Mutations in a minibinder against a YdhG-like domain-containing protein

The binder covers a surface of strands and adjoining loops on a YdhG-like domain-containing protein from Bacteroidota. Aromatic and aliphatic side chains make up much of this surface, with lysines and arginines around its edge. All structures and binding effects here are model predictions, and experiments might show otherwise.

Target sequence: MLNHIEEFYHKQNPTNREILLLLRSLILGLDDHLNEQWKYGVPFFCYNKKMFCYFWIDKKTHAPYIGVVEGGRIDHPLLEKGNRKRMKVLRLNPEEDLPIEGIEEALREALQYY

Starting binder, 68 residues: ESLRERIERLLRILRRAIRSKASPPIIEYLIRRINRLMDELAEEMEDYSEHFAYLLPSIIELVMEYEQ

Here is the predicted structure of the unmutated complex.
Amino acid sequence: MLNHIEEFYHKQNPTNREILLLLRSLILGLDDHLNEQWKYGVPFFCYNKKMFCYFWIDKKTHAPYIGVVEGGRIDHPLLEKGNRKRMKVLRLNPEEDLPIEGIEEALREALQYY
Amino acid sequence: ESLRERIERLLRILRRAIRSKASPPIIEYLIRRINRLMDELAEEMEDYSEHFAYLLPSIIELVMEYEQ
């Protein structure tokens, strides 16, 4: 039986699914306290019980992005504030190589506040 | 009333409850209801809509405000 998290990944197009599964493995490997939960309709990554980051798909571009819950506390080139107060987002371009090292760097900076 | 409109209404109620320091059980009930409605919204959408994109940060930031 598939759960909500598994269904989320299964219904993505193949390119996005590959990207998101790669990022899932990266995120879960950053710290033993990180776990994956289904919250508010998306895969959510929590440091124990505290919200850390989540996945979303930009409907306009169909590209995945990472919502970084404490992103407002860090200044990193890959993070965009937009109209948000505390969060920032990391947008991905599926047509280009993923900046894996930069993504990991941004997420490790955010982890310092957990 | 659509799911989106129900969620937006509950967010306004949640915001007011947090800022007026309503009791924790009331606030936590509102959060649970919003979570259930977001699950329903995600299930009903074939594509994740642009409404979802701004609702989710709004929910997260209010919950963070409460947990401070």

The binder meets the target mainly through its second and third helices. Helix 2 lies beside target Y40 and G41, while helix 3 runs from target W56, across F44, M51 and Y54, to the loop holding R86 and M87. All mutations are in the binder. Each design is made from and compared with the working design, the best so far, which is initially the starting binder.

Under I60→Q, in helix 3, the predicted affinity moves downward. The isoleucine rests against target F44, M51, Y54, V69 and M87. In a changed pose, the glutamine instead lies against target K50 and M51 and hydrogen bonds to the M51 backbone. A polar amide probably suits this hydrophobic patch poorly, and I60 stays.

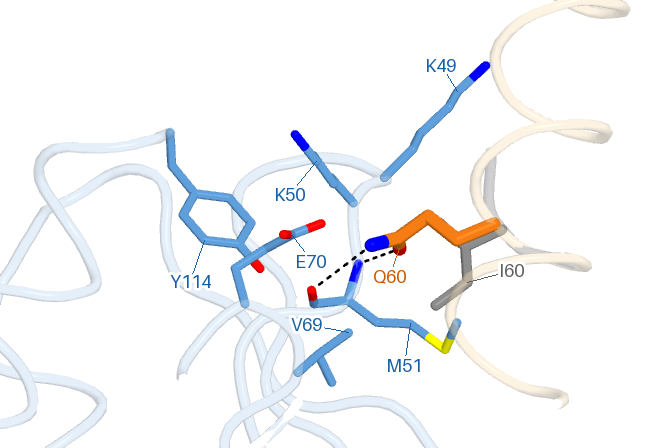
I60→Q near target K50, M51 and V69, with the old binder laid onto the new pose; the old side chain is gray, the new one orange and target residues blue. Throughout, dashed lines are the polar contacts of just the one model drawn; the discussion ignores those that don't recur across predictions.

If D39→L and V63→R are made together, predicted binding goes down. No reliable pose emerges. Leucine in helix 2 cannot reproduce the aspartate's hydrogen bonds to target W38 and the G41 backbone, and arginine in helix 3 puts a charge where valine met target M51. Either could be responsible, and neither is kept.

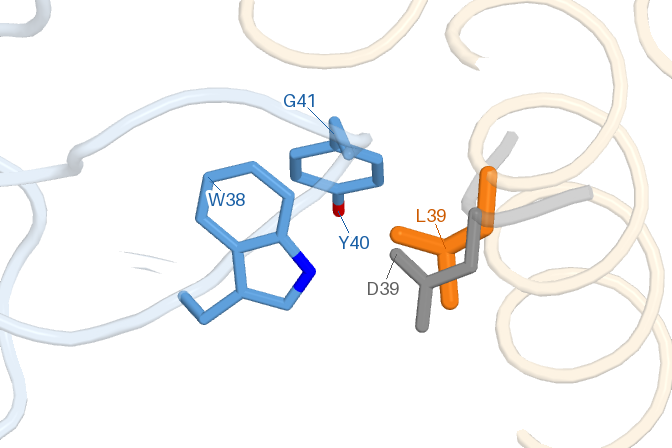
D39→L near target W38, Y40 and G41.

M38→L, in helix 2, appears detrimental to predicted binding. Both side chains touch target Y40, but binder D39 loses its hydrogen bond to the target G41 backbone. The branched leucine may fit the aromatic ring less well than flexible methionine does, so M38 is retained.

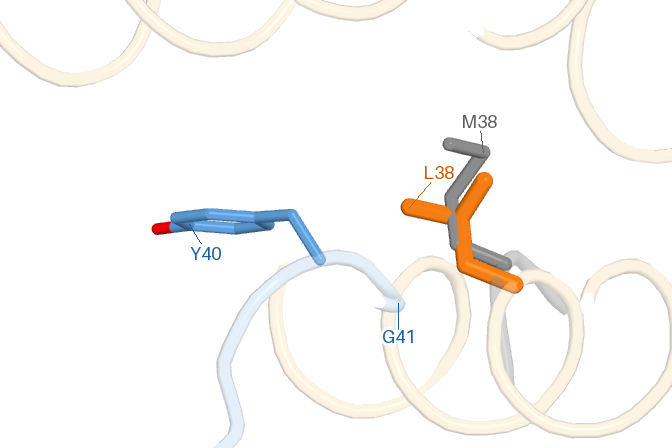
M38→L near target Y40 and G41.

Predicted affinity following F52→Y, in helix 3, turns out about the same. The phenylalanine lies against target G41, V42 and W56, whereas the tyrosine finds no stable partner. New contacts from binder Y48 to target K59 and binder S49 to target D58 may compensate. The working design is unchanged.

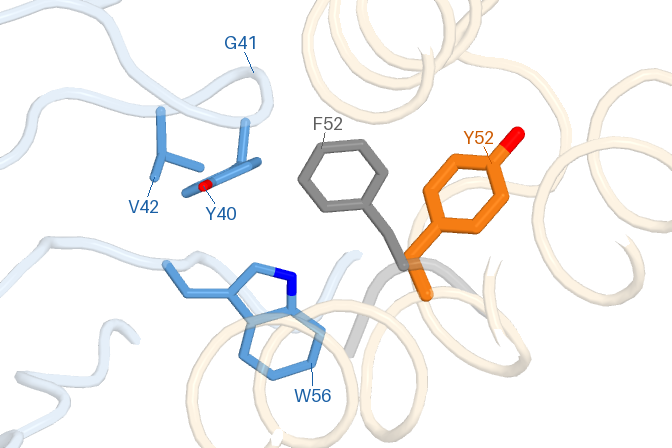
F52→Y near target G41, V42 and W56.

Under Y48→W with L56→Y, the modelled affinity moves sharply downward. The complex can no longer be placed with confidence. Binder Y48, in the loop before helix 3, only grazed target K59, while L56, in that helix, nestled against target Y40, V42 and Y54. Crowding at position 56 is plausible, but the mutations are not tested separately. Both are discarded.

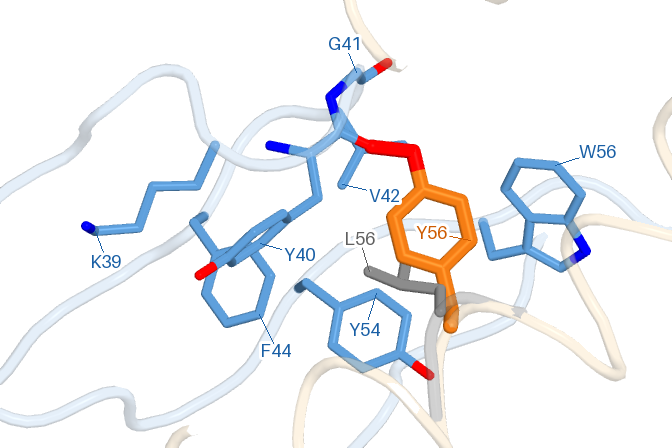
L56→Y near target Y40, V42 and Y54.

If P57→K and E61→L are made in helix 3, predicted binding stays roughly put. The proline hardly reached target Y54 and M87, and the lysine now lies against target R84. The leucine touches target R84 and M87 but gives up the glutamate's hydrogen bonds to the backbone of target K85, R86 and M87. Binder F52 also leaves target V42. Gains and losses may cancel, and the pair is not adopted.

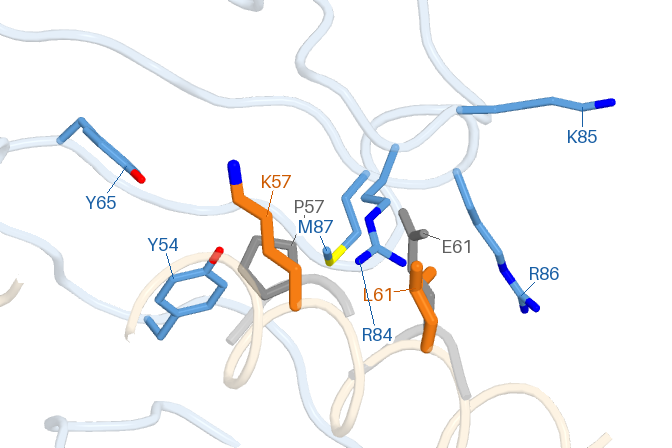
P57→K and E61→L near target R84, K85, R86 and M87.

D39→G with M64→Y appears beneficial to predicted binding. The glycine, in helix 2, gives up the hydrogen bonds to target W38 and G41, and binder E61 loses its bond to the target K85 backbone. Late in helix 3, the tyrosine keeps the methionine's contacts with target V69 and R86 and adds a hydrogen bond to target E70. A ring with a polar tip seems suited to this mixed surface, although the glycine may also contribute. Both mutations enter the working design.

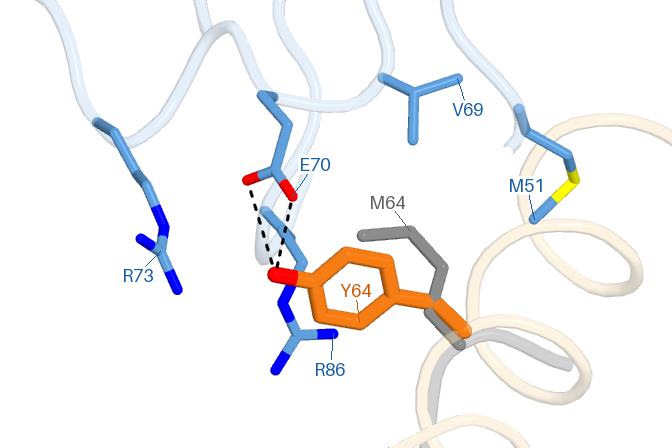
M64→Y near target V69, E70 and R86.

Computed affinity following N35→M and F52→P turns out lower. The methionine, in helix 2, still touches target Y40 but lacks the asparagine's hydrogen bond to its backbone. The proline loses the phenylalanine's contacts and may distort helix 3. Binder H51 gains contacts with target Y40 and W56, yet binder I60 leaves target F44 and M87, and Y64 loses its bond to target E70. Neither mutation is kept.

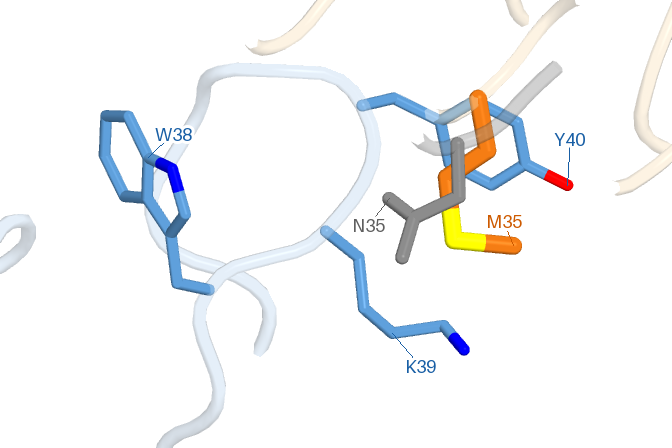
N35→M near target W38, K39 and Y40.

Under D47→W with F52→V, the predicted affinity hardly moves. The loop aspartate only brushed target H62, whereas the tryptophan reaches target F8, V42 and W56. The valine makes no lasting contact, so one aromatic ring may be standing in for another on target V42 and W56. The working design stays as it is.

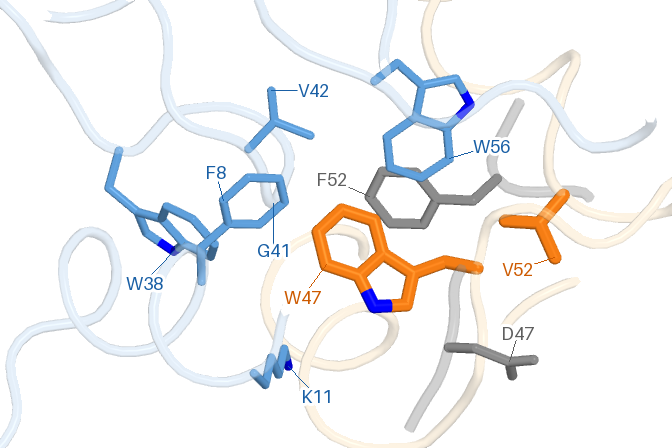
D47→W and F52→V near target F8, V42 and W56, with the old binder laid onto the new pose.

If P57→D is made, predicted binding goes up substantially. Where proline made only glancing contact, aspartate hydrogen bonds to target Y54, forms a salt bridge with target R84 and touches target M87. A carboxylate complements both the hydroxyl and the positive charge, and removing proline may also relax helix 3. In the binder's loop, M45 now meets target W56, D47 pairs with target K59, and Y48 hydrogen bonds to target Q12. D57 joins the working design.

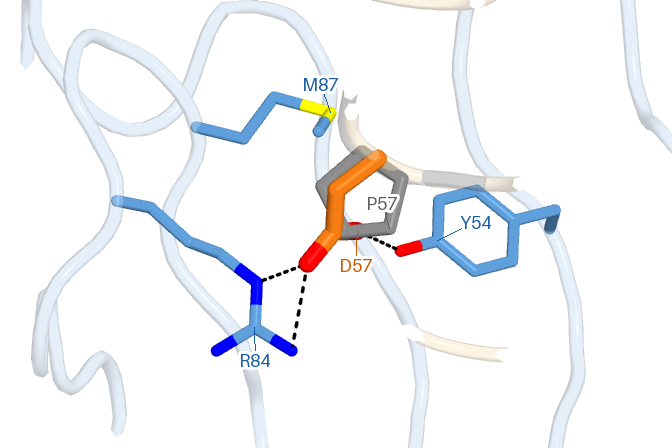
P57→D near target Y54, R84 and M87.

M38→L with Y48→P appears unfavorable for predicted binding. The leucine still touches target Y40. The tyrosine had bonded to target Q12 and lain against target W56, I57 and H62, while the proline reaches only target I57 and K59. The salt bridge from binder D47 to target K59 disappears, and binder E43 nears the like-charged target E7. Since M38→L was already unfavorable alone, the proline's share is uncertain. Both are dropped.

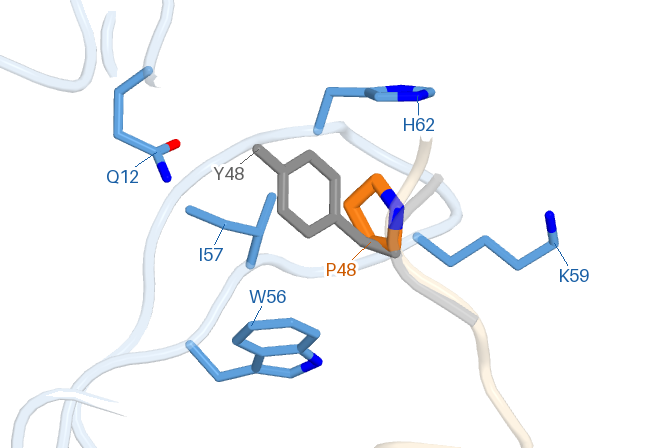
Y48→P near target Q12, W56, I57, K59 and H62.

Predicted affinity following M38→L and A42→T, both in helix 2, turns out lower. The leucine again meets target Y40. The threonine keeps the alanine's contact with target G41, bonds to its backbone and reaches target W38, but binder L56 loses touch with target Y40. The added hydrogen bond does not offset the pair's cost, and neither mutation is retained.

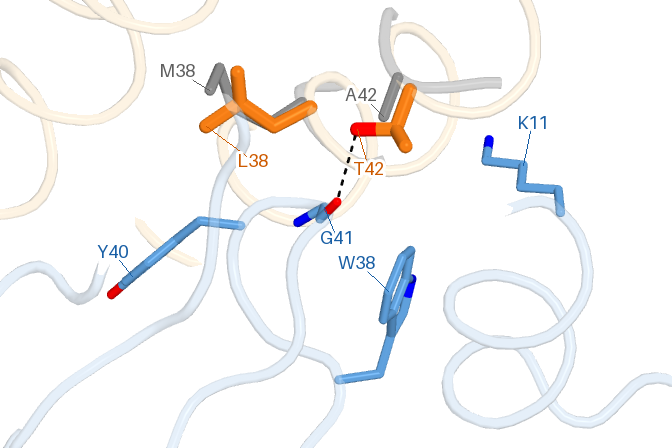
A42→T and M38→L near target W38, Y40 and G41.

Under I60→V, the computed affinity moves downward. Valine touches the same target residues as isoleucine, F44, M51, Y54 and M87, and also V69, so its contacts do not explain the decline. The shorter side chain may fill the patch less completely. Elsewhere, binder E61 gains contacts with target K85 and M87, while binder Y48 leaves target H62 and D57 leaves target M87. I60 remains.

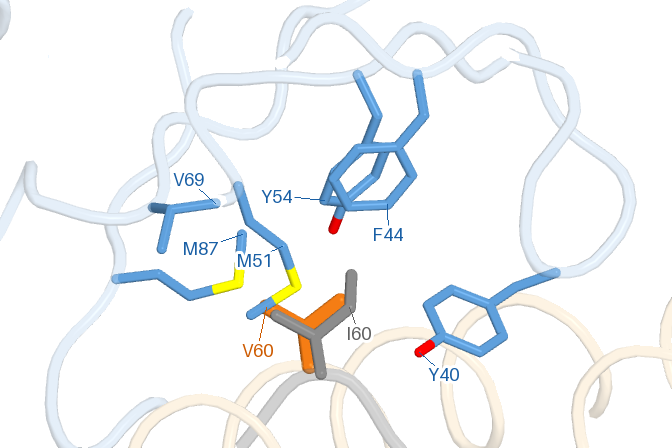
I60→V near target F44, M51, Y54, V69 and M87.

If E50→D and Q68→D are made, modelled binding goes down. In helix 3, the shorter aspartate scarcely reaches target K59, which the glutamate lay against, and binder D47 loses its salt bridge to that lysine. At the binder's C terminus, D68 pairs with target R86, where glutamine had no regular partner. The losses around target K59 may outweigh this gain, and the pair is set aside.

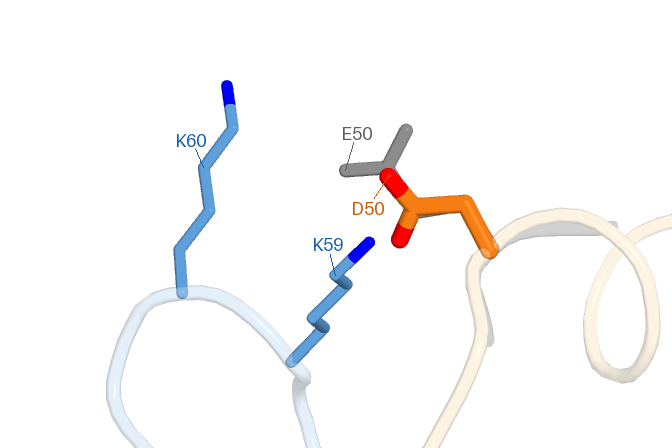
E50→D near target K59 and K60.

M38→L with Y64→M appears detrimental to predicted binding. Leucine keeps the contact with target Y40. The restored methionine touches target V69 and R86 but loses the tyrosine's contact and hydrogen bond with target E70. This fits a useful role for the tyrosine, though the leucine could account for the decline. The working design keeps M38 and Y64.

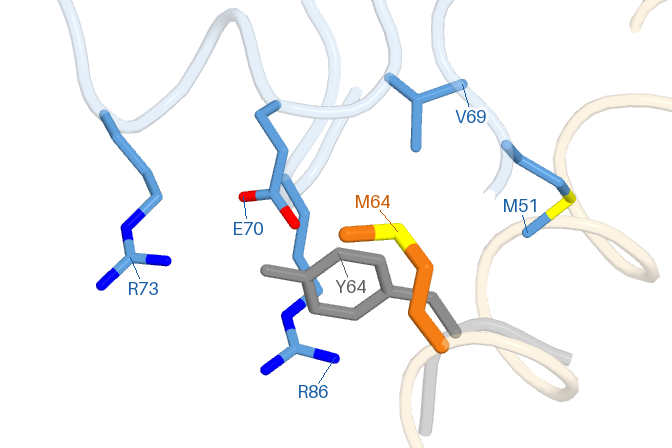
Y64→M near target V69, E70 and R86.

Expected affinity following Y48→P and I60→V turns out lower. The proline touches target I57, K59 and H62 but loses target W56 and the bond to target Q12, and the salt bridge from binder D47 to target K59 again breaks. The valine covers the same hydrophobic patch as before. Because it was unfavorable alone, the proline's effect remains unresolved, and neither is adopted.

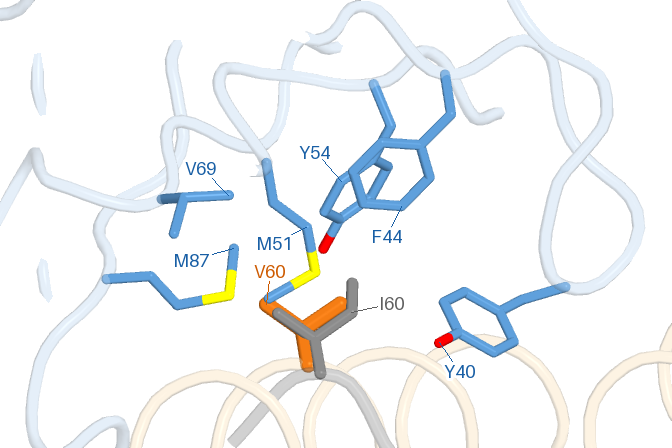
I60→V near target F44, M51, Y54, V69 and M87.

The best design overall carries D39→G, P57→D and M64→Y. It is predicted to bind far better than the starting binder, and its interface is modelled with confidence.

Final binder: ESLRERIERLLRILRRAIRSKASPPIIEYLIRRINRLMGELAEEMEDYSEHFAYLLDSIIELVYEYEQ

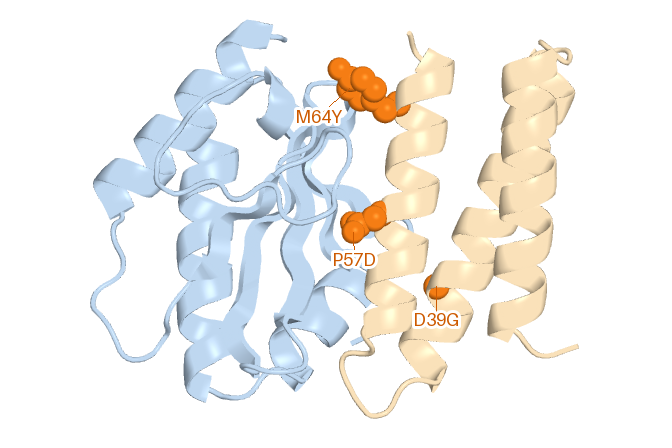
The whole final complex, with the target pale blue, the binder pale orange and the side chains that differ from the start as orange spheres.

For this target, the predictions favor a hydrophobic center with well-matched polar groups around it. Binder position 60, facing target F44, M51, Y54 and M87, does better with isoleucine than with valine or glutamine. Methionine is preferred to leucine at binder position 38, against target Y40. Binder L56, I59 and V63 extend the nonpolar face, though none is tested alone. Target V42 and W56 are met by binder F52, but that position tolerates some change when neighboring residues make new contacts.

At the rim, the clearest predicted gain comes from aspartate at binder position 57, between target Y54 and R84. Tyrosine at position 64, reaching target E70, is favored in combination with G39. Binder N35 and E61 hydrogen bond to the target backbone, D47 and E50 meet target K59, and Y48 spans target Q12 and W56. The predictions argue against a smaller or polar residue at 60 and leucine at 38. More tentatively, since they come only in pairs, they discourage tyrosine at 56, arginine at 63, proline at 48 or 52, and a shorter acid at 50.